Designing a minibinder against an Actinomycetes amidase

Target amidase sequence: MTELFCNGGAMRGGSLHHNVSAHPFVGTVRTTPSYRFFSVRDEFPALVLDHKAGAAIEGELYDIPLDDIRTAFLPDEPPELELTVVALDDGRSVLGVGLRPGVLEAQPEELIDITYTGSWRRYRGLPTP

Starting binder sequence: SRALNLDQEAVMSGNFDVADFMKKNHIKDKKELIDALKKYEKQVESYIAINKKDYGKDDPFVKFAEEFLKALREVIKKN

Modelled complex:
């Protein structure tokens, strides 16, 4: 079992929530104020570590087996994202997904900076749980 | 909508670097700059309206977005 930070479609009310819903919900959490936050084609969000221009980003933490991350969660993640370590504002480092290096430069017309929102739930209007 | 590589800290602090923004976003002239910034402004306004309706005017996310919008409008006004 490990903790997985979800900040997009796998959150409660999102279209991919079924990939984590069988596992314990730990809580709503926030990252350190070090992440830029992007919408990719308004389909899914992406984190980019940036200590200068970043903010704290809201997400959900799940207690999930590594094998379920590998077999259920990651296969439905878009190719622009990769598994990475996310720093939480409580001092923990957990698994999550972030934007692959170089995507911002290669696909600028597909990304919208939504760091000001701090939350995919808020940006997309996902139902409150 | 076109991706904007926007330095939010620079916008909020009043230190927005127009030339750097234009270079990073492949913006070639002033008309394209203003169009891009106004599209972004409209997106922020829509976010505020939706979240004000759903969470109320005193919601911390709404209040932060309102402060950001105010700062963004100053950038637009100066350019």
């Amino acid at each position: 079992m490990t903790e997985l930070f979800c900040n997009g479609g796998a959150m409660r009310g999102g279209s991919l929530h079924h990939n984590v819903s069988a596992h314990p919900f730990v809580g709503t959490v926030r990252t350190t104020p070090s992440y830029r936050f992007f919408s990719v084609r308004d389909e899914f969000p992406a984190l980019v570590l940036d200590h200068k221009a970043g903010a704290a980003i809201e997400g959900e933490l799940y207690d999930i087996p590594l094998d379920d991350i590998r077999t259920a969660f990651l296969p439905d993640e878009p190719p622009e994202l990769e598994l990475t370590v996310v720093a939480l504002d409580d001092g923990r480092s957990v698994l999550g997904v972030g934007l692959r290096p170089g995507v911002l430069e290669a696909q600028p017309e597909e990304l919208i900076d939504i760091t000001y929102t701090g939350s995919w739930r808020r940006y997309r209007g996902l139902p409150t749980p | 909508s076109r991706a904007l590589n926007l330095d939010q800290e620079a916008v909020m602090s009043g230190n927005f670097d127009v030339a750097d923004f234009m270079k990073k976003n492949h913006i070639k002239d002033k008309k394209e700059l203003i169009d891009a910034l106004k599209k972004y402004e409209k997106q922020v306004e829509s976010y505020i309206a939706i979240n004000k309706k759903d969470y109320g005017k005193d919601d911390p996310f709404v209040k932060f977005a309102e402060e950001f919008l105010k700062a963004l409008r100053e950038v637009i006004k100066k350019n």

All structures and binding outcomes here come from computed models of the complex, not from measurements.

1. The first variant changes binder glutamine 8 to glutamate, glutamate 9 to glutamine and tyrosine 55 to arginine. Predicted affinity is far lower. Originally, Gln8 hydrogen-bonds to target Asp113 and Tyr55 rests on target Arg122; now the binder has no reliable placement. Glu8 and Arg55 would each face a like charge, a plausible cause, though neither is tested alone. The starting sequence remains the working design.

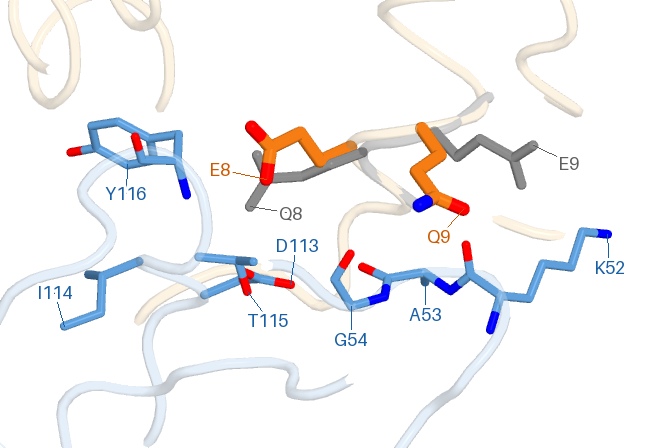
Glutamine 8 to glutamate and glutamate 9 to glutamine are overlaid on the earlier pose near target Lys52, Asp113 and Tyr116, with old side chains gray, new ones orange and target residues blue. Throughout, dashed lines are the polar contacts of just the one model drawn; the text follows the consensus of the predictions, so the two can differ.

2. Changing glutamine 8 to tyrosine, tyrosine 47 to phenylalanine and tyrosine 55 to phenylalanine gives higher predicted affinity. In helix 1, Tyr8 gives up glutamine's hydrogen bonds and lies against target Gly54, Thr115 and Tyr116. In helix 3, Phe47 loses a hydrogen bond but keeps its packing, while Phe55 stays on target Arg122. Aromatic packing may outweigh the lost bonds, although no single mutation can be credited. All three enter the working design.

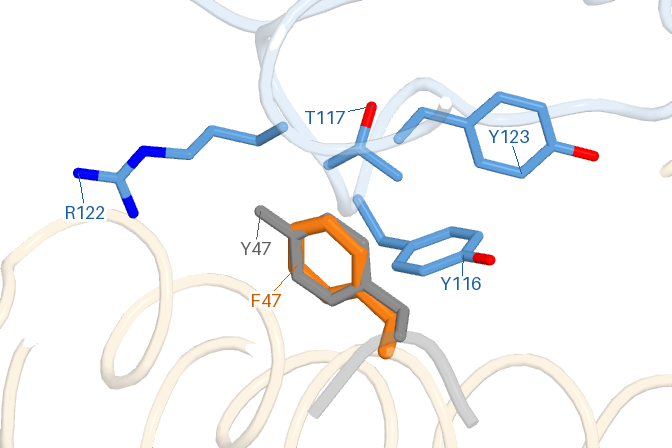
Tyrosine 47 to phenylalanine is shown among target Tyr116, Thr117, Arg122 and Tyr123.

3. With phenylalanine 47 to methionine, predicted affinity is much lower. The ring had touched target Tyr116, Thr117, Arg122 and Tyr123, and without it no dependable complex emerges. A flexible chain probably cannot replace that broad, flat surface, so Phe47 stays.

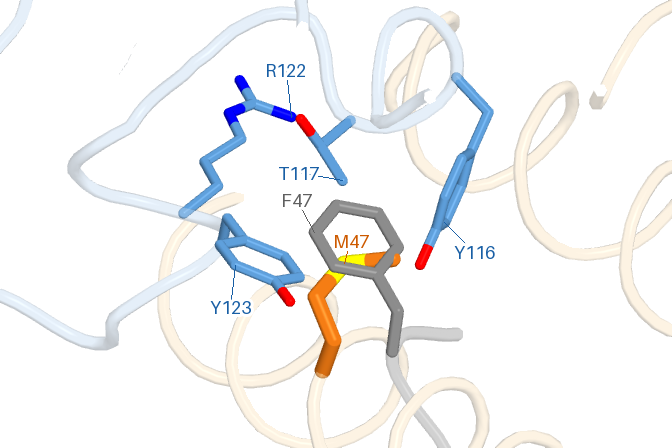
Phenylalanine 47 to methionine appears beside target Tyr116, Thr117, Arg122 and Tyr123.

4. Mutating asparagine 51 to methionine sharply lowers predicted affinity. Asn51, in helix 3, both touches and hydrogen-bonds to target Arg122, whereas the variant cannot be placed with confidence. The arginine seems to need a polar partner here, and Asn51 is kept.

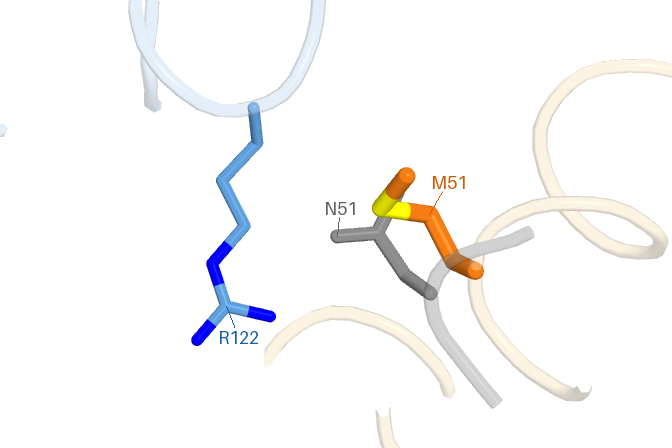
Asparagine 51 to methionine is shown with target Arg122.

5. This variant combines aspartate 7 to tryptophan, phenylalanine 55 to glutamine and phenylalanine 61 to tryptophan. Its predicted affinity is far lower, and it is dropped. Trp7, in a loop, finds no lasting partner, while Gln55 still touches target Arg122. In helix 4, Trp61 gains target Thr117 but loses Glu58 and Ser119. Binder Ala3 and Leu6 also lose contacts, suggesting that the added bulk may disturb the wider fit.

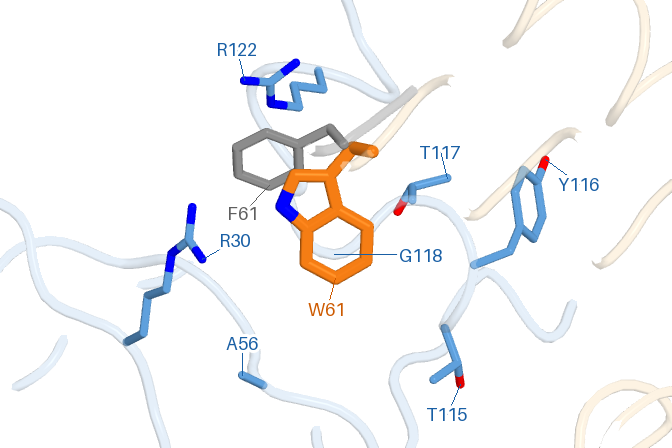
Phenylalanine 61 to tryptophan appears near target Thr117, Gly118 and Arg122.

6. Phenylalanine 64 to arginine raises predicted affinity and is carried forward. The old ring, in helix 4, lay against target Ala55 and Tyr116; arginine instead hydrogen-bonds to the backbone of target Ala56. A long hydrogen-bond donor apparently suits this spot, despite the nearby positive charge of target Arg30.

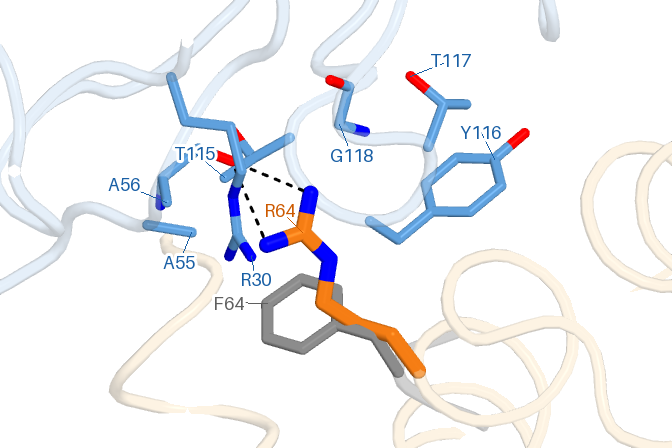
Phenylalanine 64 to arginine is shown with target Arg30, Ala55, Ala56 and Tyr116.

7. Alanine 3 to tyrosine leaves predicted affinity essentially unchanged. From the binder's opening loop, alanine touches target Glu110, whereas tyrosine reaches Leu104, Pro108, Glu109, Leu111 and Ile112. The contacts do not explain why this larger footprint brings no gain. The working design keeps Ala3.

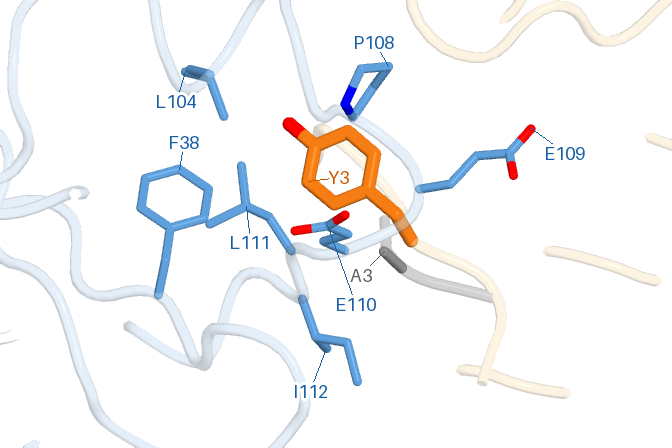
Alanine 3 to tyrosine appears among target Leu104, Pro108, Glu109, Glu110 and Leu111.

8. When alanine 3 to tyrosine is joined by alanine 65 to leucine and phenylalanine 68 to methionine, predicted affinity is much lower. No trustworthy pose remains. Previously, Phe68 rested on target Tyr116 and Ala65 just grazed it. Since Tyr3 alone was tolerated, suspicion falls on one or both helix 4 mutations. None is kept.

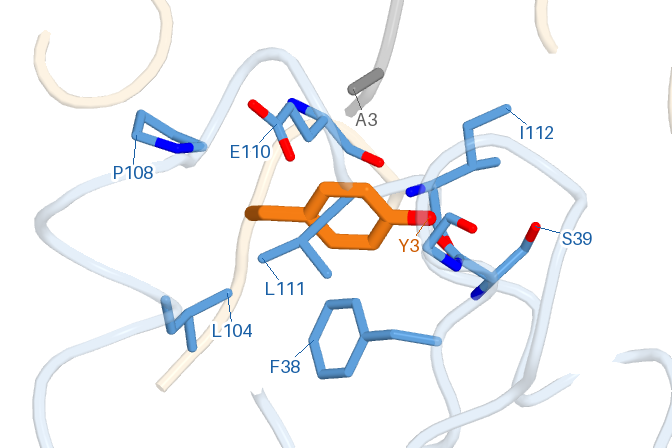
Alanine 3 to tyrosine is overlaid on the earlier pose near target Phe38, Leu104, Pro108 and Leu111.

9. Next come phenylalanine 47 to arginine, phenylalanine 55 to histidine and phenylalanine 68 to tyrosine. Predicted affinity falls steeply, so the working design stands. Of the old ring's target partners, Arg47 retains only Tyr123, perhaps because target Arg122 repels it. His55 and Tyr68 keep their predecessors' contacts, but binder Asn51 stops packing against Arg122. New contacts from helix 4 apparently fail to compensate.

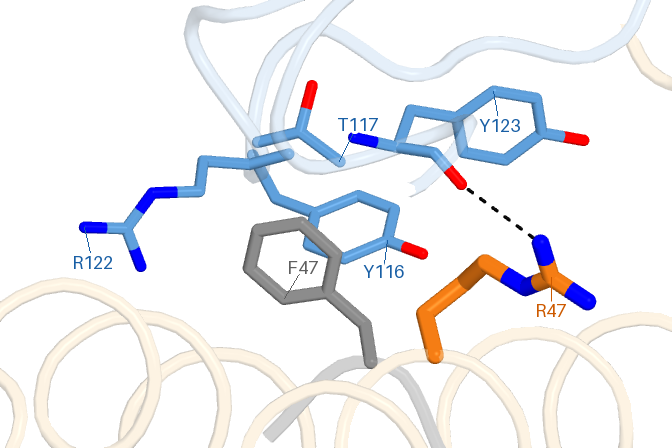
Phenylalanine 47 to arginine is shown beside target Tyr116, Thr117, Arg122 and Tyr123.

10. Together, alanine 3 to leucine, aspartate 59 to glutamate and phenylalanine 61 to histidine give far lower predicted affinity. Leu3 touches target Leu111 instead of Glu110. Glu59 keeps aspartate's charge but loses its salt bridge to target Arg122, and His61 no longer reaches target Glu58, Gly118 or Ser119. Binder Asn51 also lets go of Arg122. A loosened grip around that arginine is the likely problem, and the variant is discarded.

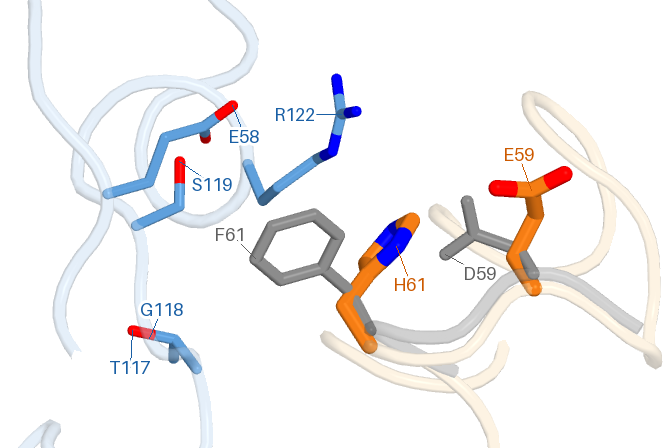
Phenylalanine 61 to histidine and aspartate 59 to glutamate appear with target Glu58, Gly118, Ser119 and Arg122.

11. After phenylalanine 68 to glutamate, predicted affinity is much lower. Glutamate only brushes target Tyr116, where the ring had packed, and binder Tyr8, Glu9 and Tyr40 lose contacts too. A charge seems ill suited to this aromatic cluster. Phe68 remains.

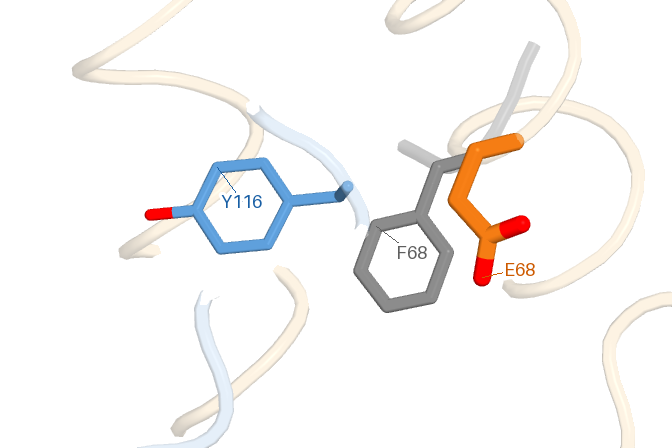
Phenylalanine 68 to glutamate is shown with target Tyr116.

12. Aspartate 59 to alanine lowers predicted affinity greatly and is not adopted. Alanine cannot form this loop residue's salt bridge to target Arg122, and the binder takes a different pose. The bridge probably helps set the binder's orientation.

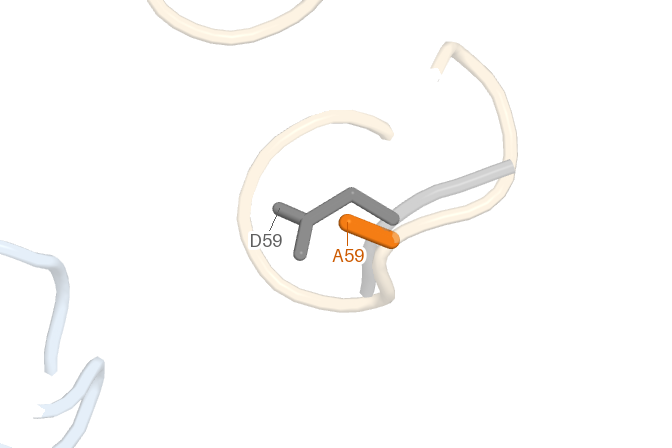
Aspartate 59 to alanine is shown with the old binder overlaid on the new pose.

13. With tyrosine 40 to leucine, predicted affinity is lower. Leucine, in helix 3, still touches target Tyr116 but cannot make tyrosine's hydrogen bond to the backbone of target Asp113. The retained packing may explain why the loss is not larger. Tyr40 stays.

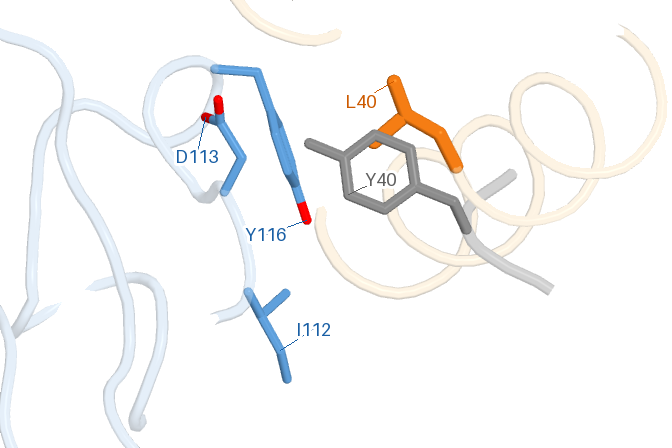
Tyrosine 40 to leucine appears near target Ile112, Asp113 and Tyr116.

14. This variant carries tyrosine 8 to alanine, asparagine 51 to glutamate and phenylalanine 55 to glutamine. Predicted affinity is far lower, and none is retained. Ala8 loses the ring's contacts with target Ala55, Thr115 and Tyr116. Glu51 replaces hydrogen bonds to target Arg122 with a salt bridge, and Gln55 still touches that arginine. The new charge pair may be too little to offset the missing rings.

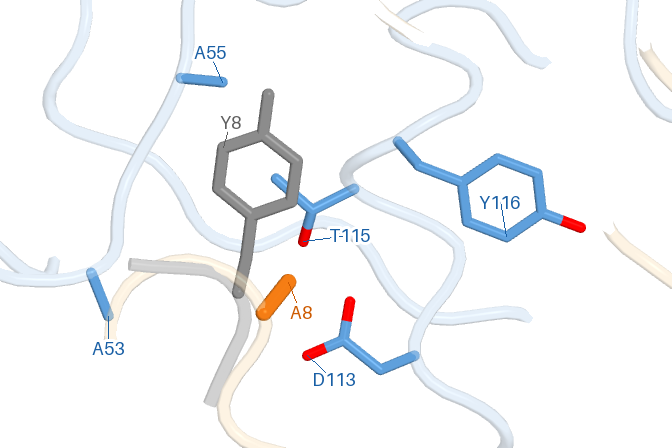
Tyrosine 8 to alanine is shown beside target Ala55, Thr115 and Tyr116.

15. Combining tyrosine 8 to asparagine, valine 44 to isoleucine and phenylalanine 61 to methionine makes predicted affinity much lower. Asn8 hydrogen-bonds to target Asp113 and Thr115 but leaves Ala55 and Tyr116. Ile44 stays on target Tyr116, while Met61 loses target Gly118. Reduced aromatic packing is again a plausible cause, and the working design is unchanged.

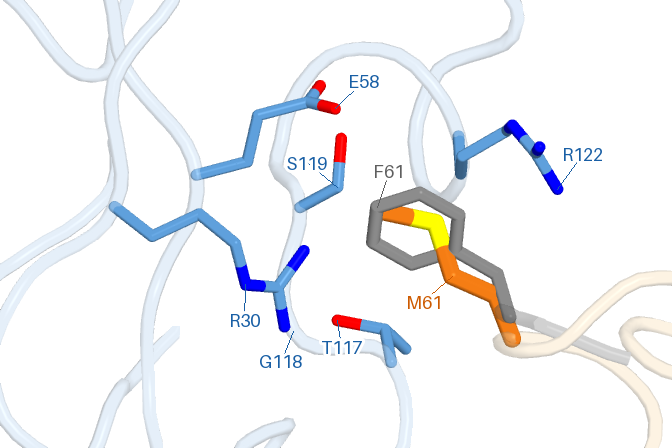
Phenylalanine 61 to methionine appears among target Glu58, Gly118, Ser119 and Arg122.

16. Asparagine 5 to valine gives higher predicted affinity and joins the working design. This loop residue surrenders a hydrogen bond to target Arg36 but extends its packing from Leu104 to Pro108 and Leu111 as well. Those nonpolar neighbors probably suit valine better than an amide.

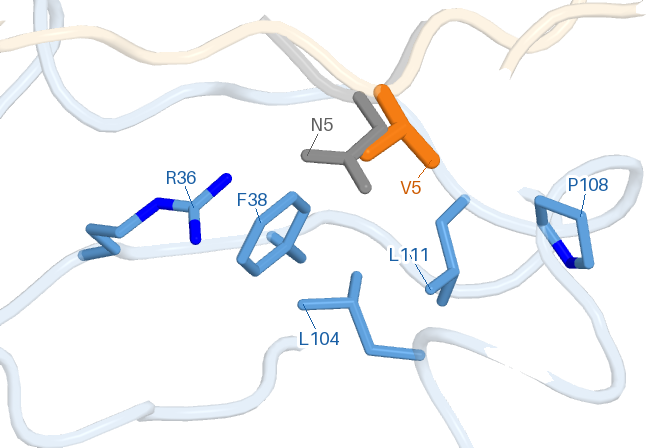
Asparagine 5 to valine is shown with target Arg36, Leu104, Pro108 and Leu111.

The best design overall carries Val5, Tyr8, Phe47, Phe55 and Arg64. Its interface is modelled with confidence, and its predicted affinity is far higher than that of the starting binder.

Final binder sequence: SRALVLDYEAVMSGNFDVADFMKKNHIKDKKELIDALKKYEKQVESFIAINKKDFGKDDPFVKRAEEFLKALREVIKKN

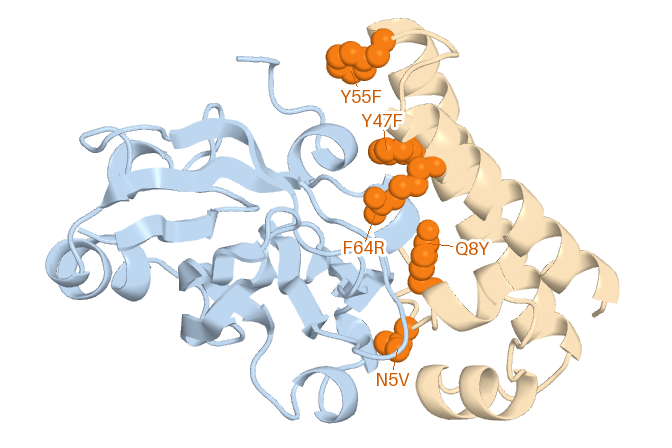
The final complex shows the target in pale blue and the binder in pale orange, with side chains that differ from the start as orange spheres.

The predictions favor a binder that surrounds target Tyr116 and Arg122. Around Tyr116, they favor aromatic rings at binder positions 8, 40, 47 and 68, with Tyr40 also hydrogen-bonding to the target backbone. Around Arg122, they favor Phe47, Phe55 and Phe61 alongside polar Asn51 and the salt bridge from Asp59, although positions 8, 55 and 61 were only ever changed together with others. At the edges, they prefer a small nonpolar side chain at position 5 and an arginine at 64 that reaches the target backbone. They argue against replacing the central rings with small, flexible or charged side chains, and against removing the polar partners of Arg122. Extra contact alone, as with tyrosine at binder position 3, need not raise predicted affinity.